A binder at this site on a flavin reductase-like domain-containing protein from Micrococcales faces a mixed surface. Exposed loop backbone, acidic and basic side chains, and small nonpolar patches lie close together, and each calls for different chemistry.

Target sequence: MTLNDEMVAPVHQQQLVSQEAFRGAMGAIPTPVSIVTTALGAPHGTTVSAFASLSLDPPMVLVSLQDNSDLLEMIRQTKRFGLNVLAYNQGDIAATFAQRGIDRFAQVDWQMDHGSPRLAGVASWTACRVADFVTAGDHVIVTGLVESAFDVDIAGLVYQHRRFGHFTPTEPAP

Starting nanobody: DVQLVESGGGLVQPGGSLRLSCAASESIVSKYMMAWYRQGPGEQRELVAVIFGDGSLYYADSVKGRFTISRDNAKNMVYLLMSNLRPEDTAVYYCNRDLDGPWGQGTQVTVSS

A model of the two together, with the target as the first chain:
């Protein structure tokens, strides 16, 4: 019987796409832009594009947050978050909630709604109670039961190829 | 397993300034949100300012434009620079990493003519 002393390279280094190629592929996707918010004594929020509808019955969404973010840690305690899908004219708000060294919520109009901060003028609002946390890679997927929602008939903010844009229908509404 | 120590309080005239310091035992200041709270005589403890791990800030309306929170990661220090102090700012000031406690002894700030 022969002992096999082979070197095993990490799978992600040999079988996965480079970070550069991955970023290129993801940048080609037109993505919606949101501010995910919560409040634990203080309001906090970050710009997030990794969110989606998850379920109709019950009504649920998901958001993906970095595993080491304060927003995630606050949401673990509040068990609530707001999903503020930005309107086409809110690129400045998207930039504000990605900045360092400023009081983000001093820069915008907002109010508490179902326990989470709702920003003024958003295209869509969903107020969520946390259902589950799912660790995946360097992120945590937070699932939320939607307790309240509304939308406005306005184009949403879109991000693609490192540029802001907006949705333009190719066909008339029914 | 506490070990946030507040200092820098004192007696100051209205319109004056003070800088409070919060010494942390380890390098938690650069990774986690840090906050200042205060509790005035007969009042509930209130949040004053937050510096988040991503560098964003929050200030209570009562102190906006007058107080500045900052940190020095190399020294594991969080600061609260208080300017244009008013009698209403008289309180014991606490720093905390966990927005719900536990609380240390704090540092007394008294604003009096």
């Amino acid at each position: 019987m022969t002992l096999n002393d082979e070197m095993v390279a990490p799978v992600h280094q040999q079988q996965l796409v480079s970070q550069e190629a991955f970023r290129g592929a993801m940048g080609a996707i037109p993505t919606p832009v949101s501010i995910v918010t919560t409040a634990l004594g203080a309001p906090h929020g970050t710009t997030v594009s990794a969110f989606a509808s998850l379920s109709l019955d019950p009504p649920m969404v998901l958001v993906s947050l970095q595993d080491n973010s304060d927003l995630l840690e606050m949401i673990r305690q509040t068990k609530r978050f707001g999903l503020n899908v930005l309107a086409y004219n809110q690129g400045d708000i998207a930039a504000t909630f990605a900045q360092r060294g400023i009081d983000r919520f001093a820069q915008v109009d907002w109010q508490m709604d179902h326990g989470s901060p709702r920003l003024a003028g958003v295209a869509s609002w969903t107020a969520c109670r946390v259902a589950d946390f799912v660790t995946a890679g360097d992120h945590v997927i937070v699932t939320g039961l939607v307790e309240s929602a509304f939308d406005v008939d306005i184009a949403g903010l879109v991000y693609q190829h490192r540029r802001f844009g907006h949705f333009t229908p190719t066909e008339p509404a029914p | 397993d506490v070990q946030l120590v507040e200092s820098g309080g004192g007696l100051v005239q209205p319109g004056g300034s003070l800088r409070l310091s919060c010494a942390a035992s380890e390098s938690i200041v650069s990774k986690y949100m840090m906050a200042w709270y205060r509790q005035g005589p007969g009042e509930q403890r209130e949040l004053v300012a937050v510096i988040f791990g991503d560098g964003s800030l929050y200030y209570a309306d009562s102190v906006k434009g007058r107080f500045t929170i900052s940190r020095d990661n190399a020294k594991n220090m969080v600061y609260l620079l208080m300017s244009n102090l008013r009698p209403e700012d008289t309180a014991v000031y606490y720093c905390n990493r966990d927005l719900d406690g536990p609380w240390g002894q704090g540092t007394q700030v008294t604003v009096s003519s």

The structures and effects described here are computed, not measured, so real binding may differ. Numbering is sequential along each chain and follows no antibody scheme. Each candidate makes one replacement in the incumbent, the best design so far.

## Isoleucine at 57

What does L57I do in the binder's CDR2? It gives a far poorer predicted binder. L57 lies along target G101, I102 and D103, with a backbone-to-backbone hydrogen bond to I102. The candidate cannot be placed reliably. Isoleucine is just as nonpolar but branches nearer the backbone, so shape may matter here.

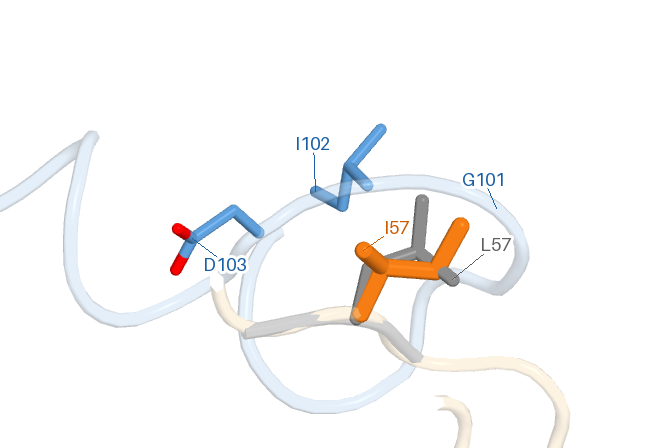
L57I overlaid on the earlier pose by target G101, I102 and D103, with the old side chain gray, the new one orange and target residues blue. Throughout, dashed lines are the polar contacts of just the one model drawn; only those that persist from model to model count as bonds in the text.

## Glutamine at 57

How does L57Q fare? Predicted affinity is much lower, and again the pose is uncertain. Glutamine avoids the early branch but brings a polar tip. Together, the two replacements suggest that this target loop suits both leucine's shape and its nonpolar character.

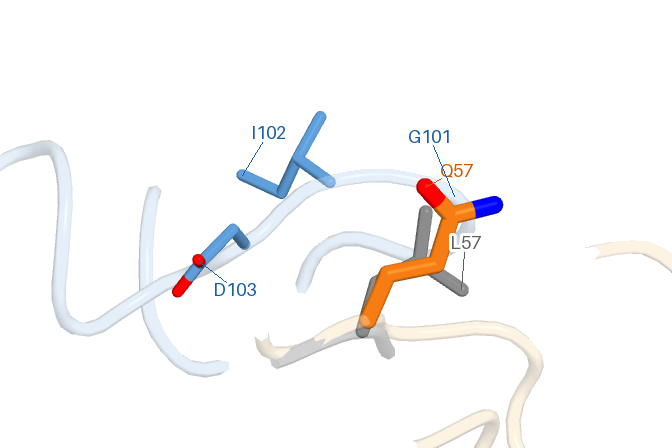
L57Q overlaid on the earlier pose, beside target G101, I102 and D103.

## Glutamine at 58

What follows from Y58Q, next along CDR2? Predicted affinity decreases sharply. Y58 rests against target A42 and P43, whereas the candidate has no dependable placement. A flexible amide is probably a weak substitute for a flat ring against these nonpolar residues.

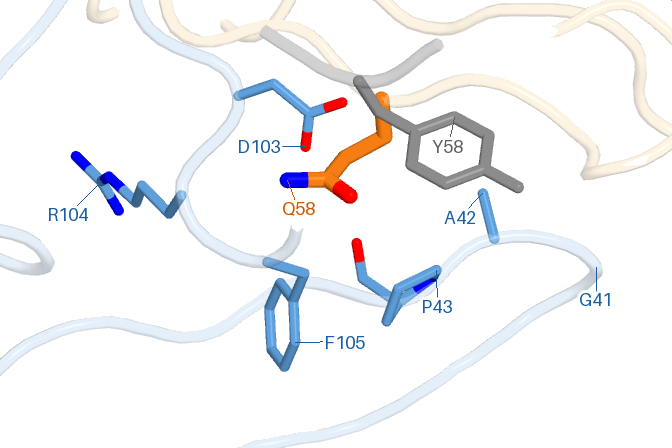
Y58Q near target A42 and P43.

## Phenylalanine at 98

What happens with D98F in CDR3? Predicted affinity is higher, and this candidate becomes the incumbent. D98 only grazes target Q77, while F98 reaches target A42 and M74, plausibly covering nonpolar surface that a carboxylate suits poorly.

Other binder residues adjust. L99 gains contact with target M74, and M33 meets target E73 but loses its backbone hydrogen bond to target D70. Framework L47 loses touch with target G41, and binder D54 now lies near the like charge of D70.

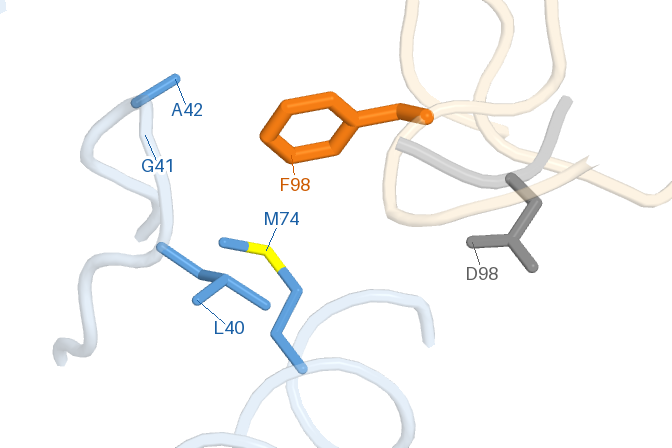
D98F, with the old binder overlaid on the new pose, near target L40, G41, A42 and M74.

## Histidine at 56

How does S56H in CDR2 compare? It is predicted to be very harmful. S56 touches target R104. Histidine keeps that contact and also meets target H44, forming a hydrogen bond with it. These added contacts do not explain the loss, though the larger ring may be hard to accommodate.

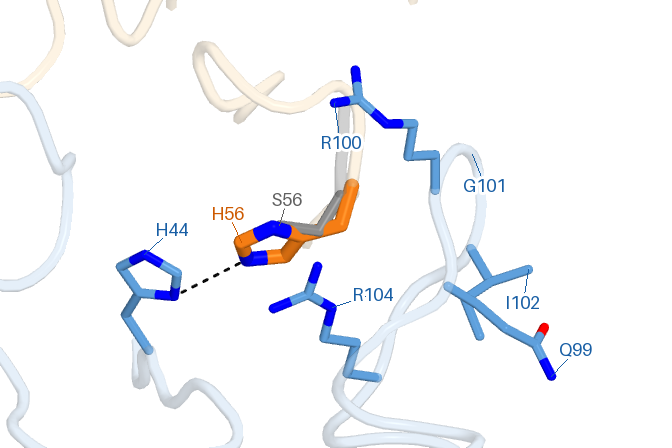
S56H near target H44 and R104.

## Lysine at 33

What is the effect of M33K in CDR1? It is predicted to be harmless, with no clear gain, so M33 stays. Methionine contacts target D70, E73 and M74. Lysine keeps D70 and forms a salt bridge with E73, but gives up M74. Binder F98 and L99 also lose M74, and L99 loses target Q77. The new charge pair may simply offset the lost packing.

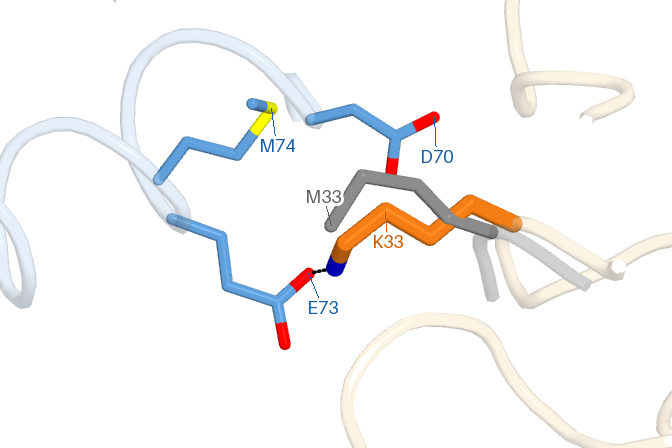
M33K beside target D70, E73 and M74.

## Leucine at 59

Where does Y59L in CDR2 leave the design? Predicted affinity is about the same, and the incumbent stands. Leucine loses tyrosine's packing against target D103 but keeps the backbone hydrogen bond to it, which may be the more important link. Elsewhere, binder K64 meets target A106, binder D54 moves away from target D70, and binder F98 and L99 lose target M74.

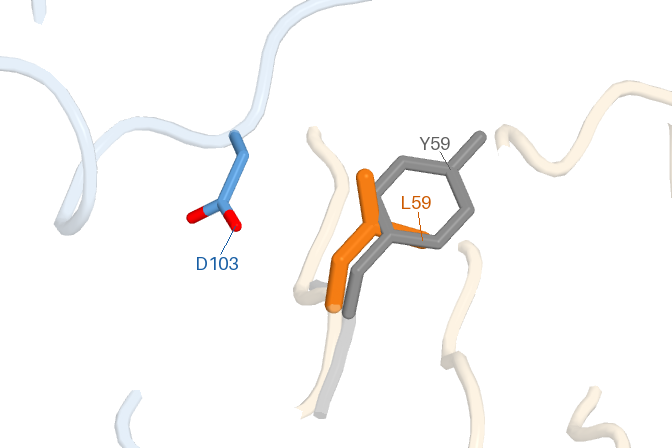
Y59L beside target D103.

## Leucine at 52

What comes of F52L in CDR2? The candidate is a much poorer predicted binder. F52 sits against target H44 and D70, and with leucine no convincing pose emerges. The aromatic face may supply a fit that a smaller, branched side chain cannot.

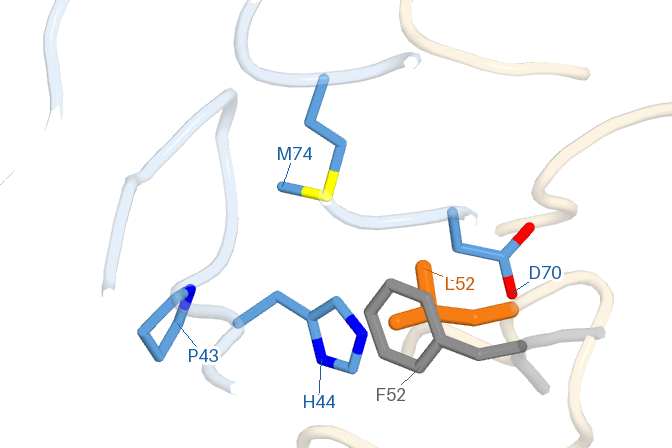
F52L near target H44 and D70.

## Tyrosine at 56

What does S56Y bring? Predicted affinity decreases steeply. Serine's contact with target R104 gives way to a complex too uncertain to interpret. With histidine also faring badly, there may be little room for a ring of this bulk.

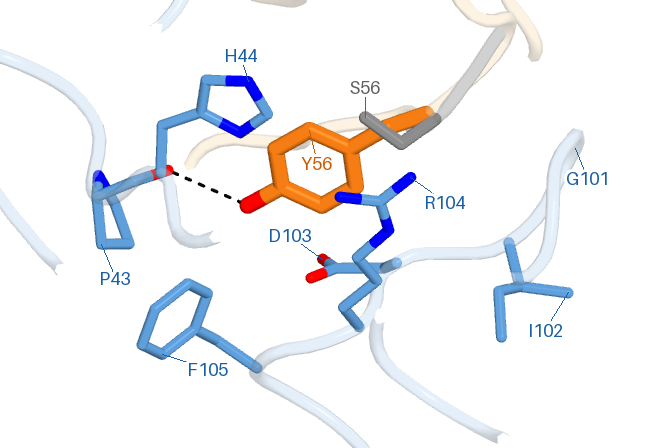
S56Y near target H44 and R104.

## Arginine at 53

How does the design respond to G53R in CDR2? Predicted affinity increases, and the candidate takes over as incumbent, carrying F98 with it. Glycine offers only a backbone hydrogen bond to target D70. Arginine keeps it, lies against D70, forms salt bridges with target D70 and E73, and hydrogen bonds to the backbone of target N68. A long, positive side chain appears well matched to this acidic helix. Binder R71 also no longer sits near the like charge of target R100.

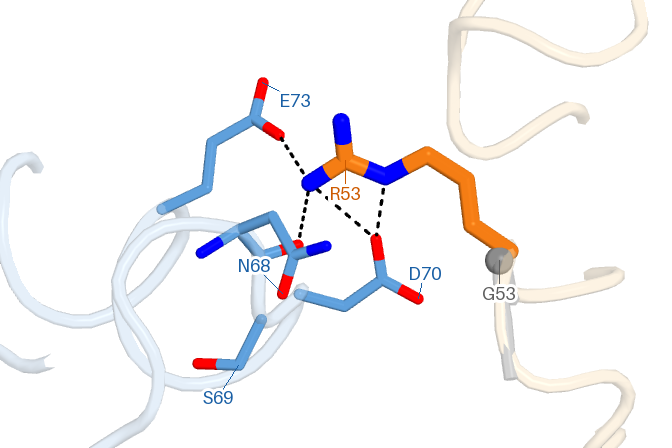
G53R beside target N68, S69, D70 and E73.

## Alanine at 53

What does R53A change? Predicted affinity is lower, so R53 remains. Alanine retains the backbone hydrogen bond to target D70 but loses the packing, both salt bridges and the bond to target N68. This supports the inference that arginine's side chain supplies its advantage.

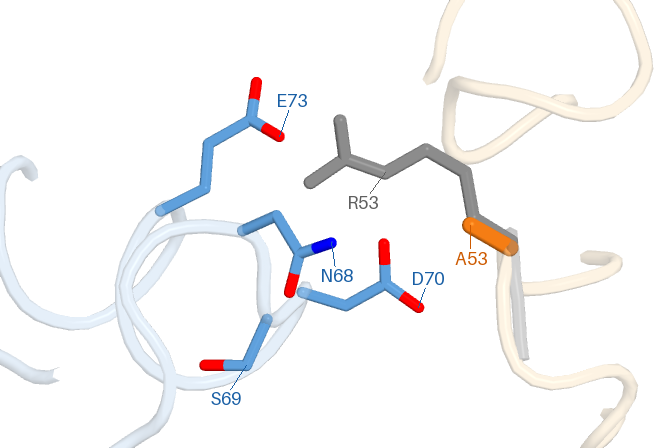
R53A beside target N68, S69, D70 and E73.

## Phenylalanine at 59

What difference does Y59F make? Predicted affinity is essentially unchanged, and Y59 is kept. Phenylalanine preserves both the packing and the backbone hydrogen bond with target D103. The hydroxyl seems dispensable, as the earlier leucine also suggests.

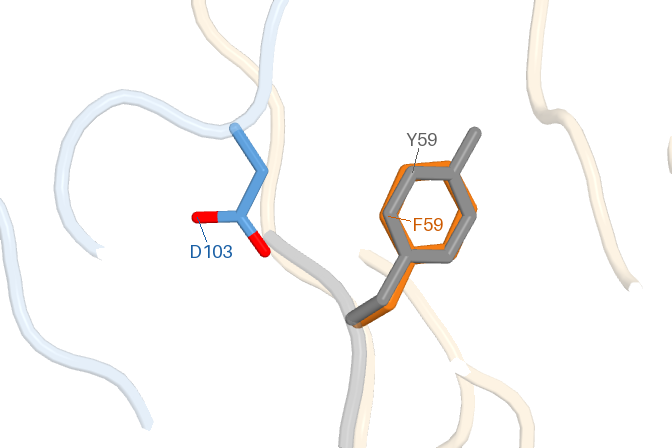
Y59F beside target D103.

## Asparagine at 54

How does D54N in CDR2 turn out? It is predicted to be strongly harmful. D54 makes a backbone hydrogen bond to target R100 and a salt bridge with target R104, while lying near the negative target D70. Asparagine is similar in size but neutral, and yields no trustworthy pose. The attraction to R104 probably outweighs any repulsion from D70.

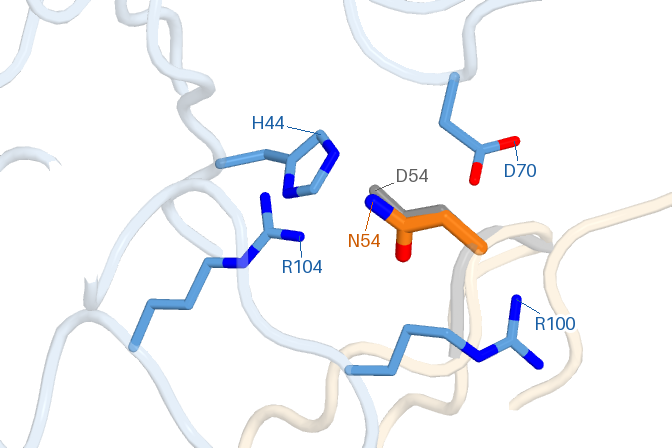
D54N overlaid on the earlier pose, near target H44, D70, R100 and R104.

## Histidine at 33

What results from M33H? Predicted affinity is far lower. Methionine spans target D70, E73 and M74, but the histidine candidate has no well-defined position on the target. Since lysine is tolerated, a long, flexible chain may fit here where a shorter, rigid ring does not.

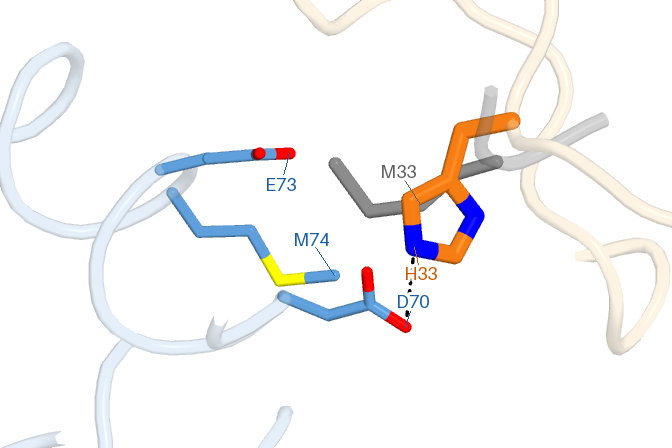
M33H beside target D70, E73 and M74.

## Valine at 52

How does F52V perform? It makes a far poorer predicted binder, with an unresolved binding pose. Valine is shorter still than leucine and is unlikely to cover target H44 and D70 as phenylalanine does. Nonpolar character alone appears insufficient.

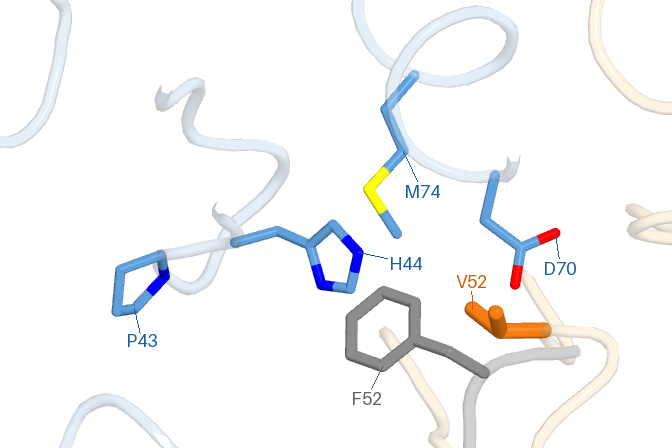
F52V near target H44 and D70.

## Proline at 56

What is the consequence of S56P? Predicted affinity decreases, though less than with histidine or tyrosine. Proline keeps serine's contact with target R104 and adds target H44, while binder F52 gains target M74. However, binder D54 loses its salt bridge with R104. Proline's constrained backbone may disturb the turn that positions this aspartate.

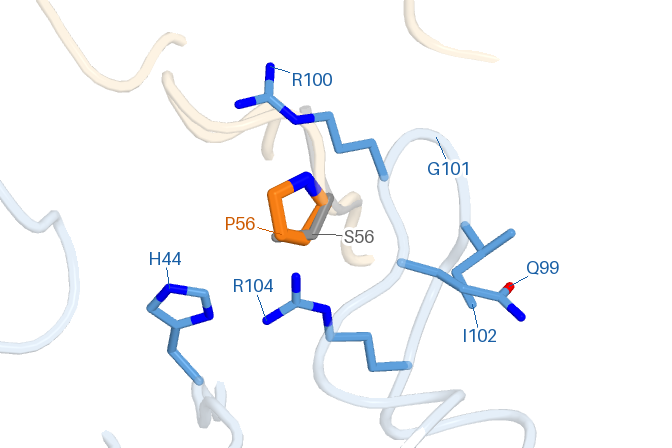
S56P near target H44 and R104.

## Glutamine at 53

What happens with R53Q? Predicted affinity is much lower, and the candidate's placement is doubtful. Glutamine can hydrogen bond, but cannot reproduce arginine's salt bridges with target D70 and E73. Lost charge is only a partial explanation, since neutral alanine and glycine both hold a pose.

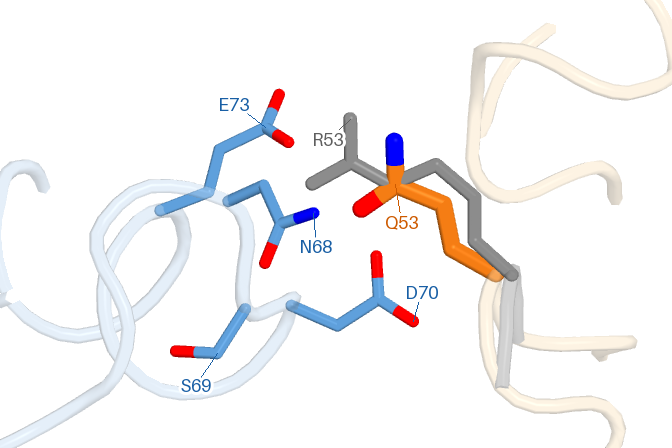
R53Q overlaid on the earlier pose, beside target N68, S69, D70 and E73.

The best design overall carries D98F and G53R. It is a far better predicted binder than the starting nanobody, and its interface is modelled with confidence.

Final nanobody: DVQLVESGGGLVQPGGSLRLSCAASESIVSKYMMAWYRQGPGEQRELVAVIFRDGSLYYADSVKGRFTISRDNAKNMVYLLMSNLRPEDTAVYYCNRFLDGPWGQGTQVTVSS

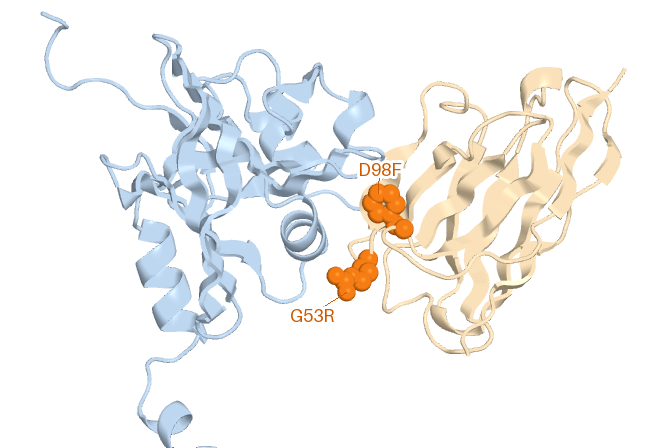
The final complex, with the target pale blue, the binder pale orange and the side chains that differ from the start as orange spheres.

The predictions favor a CDR2 that matches the target's charges, with binder R53 facing target D70 and E73, and binder D54 facing target R104. They favor aromatic rings at binder 52, against target H44 and D70, and at binder 58, against target A42 and P43. Leucine suits binder 57, whose backbone pairs with target I102, and a small serine suits binder 56. In CDR3, phenylalanine is preferred to aspartate at 98, covering target A42 and M74 alongside binder L99.

There is more latitude at binder 33, which accepts methionine or lysine, and at binder 59, where tyrosine, phenylalanine and leucine all keep the backbone bond to target D103. The predictions argue against neutralizing binder 53 or 54, trading the ring at 52 or 58 for a smaller side chain, putting isoleucine or glutamine at 57, or placing histidine at 33. At binder 56, histidine, tyrosine and proline are all disfavored, even where they add contacts.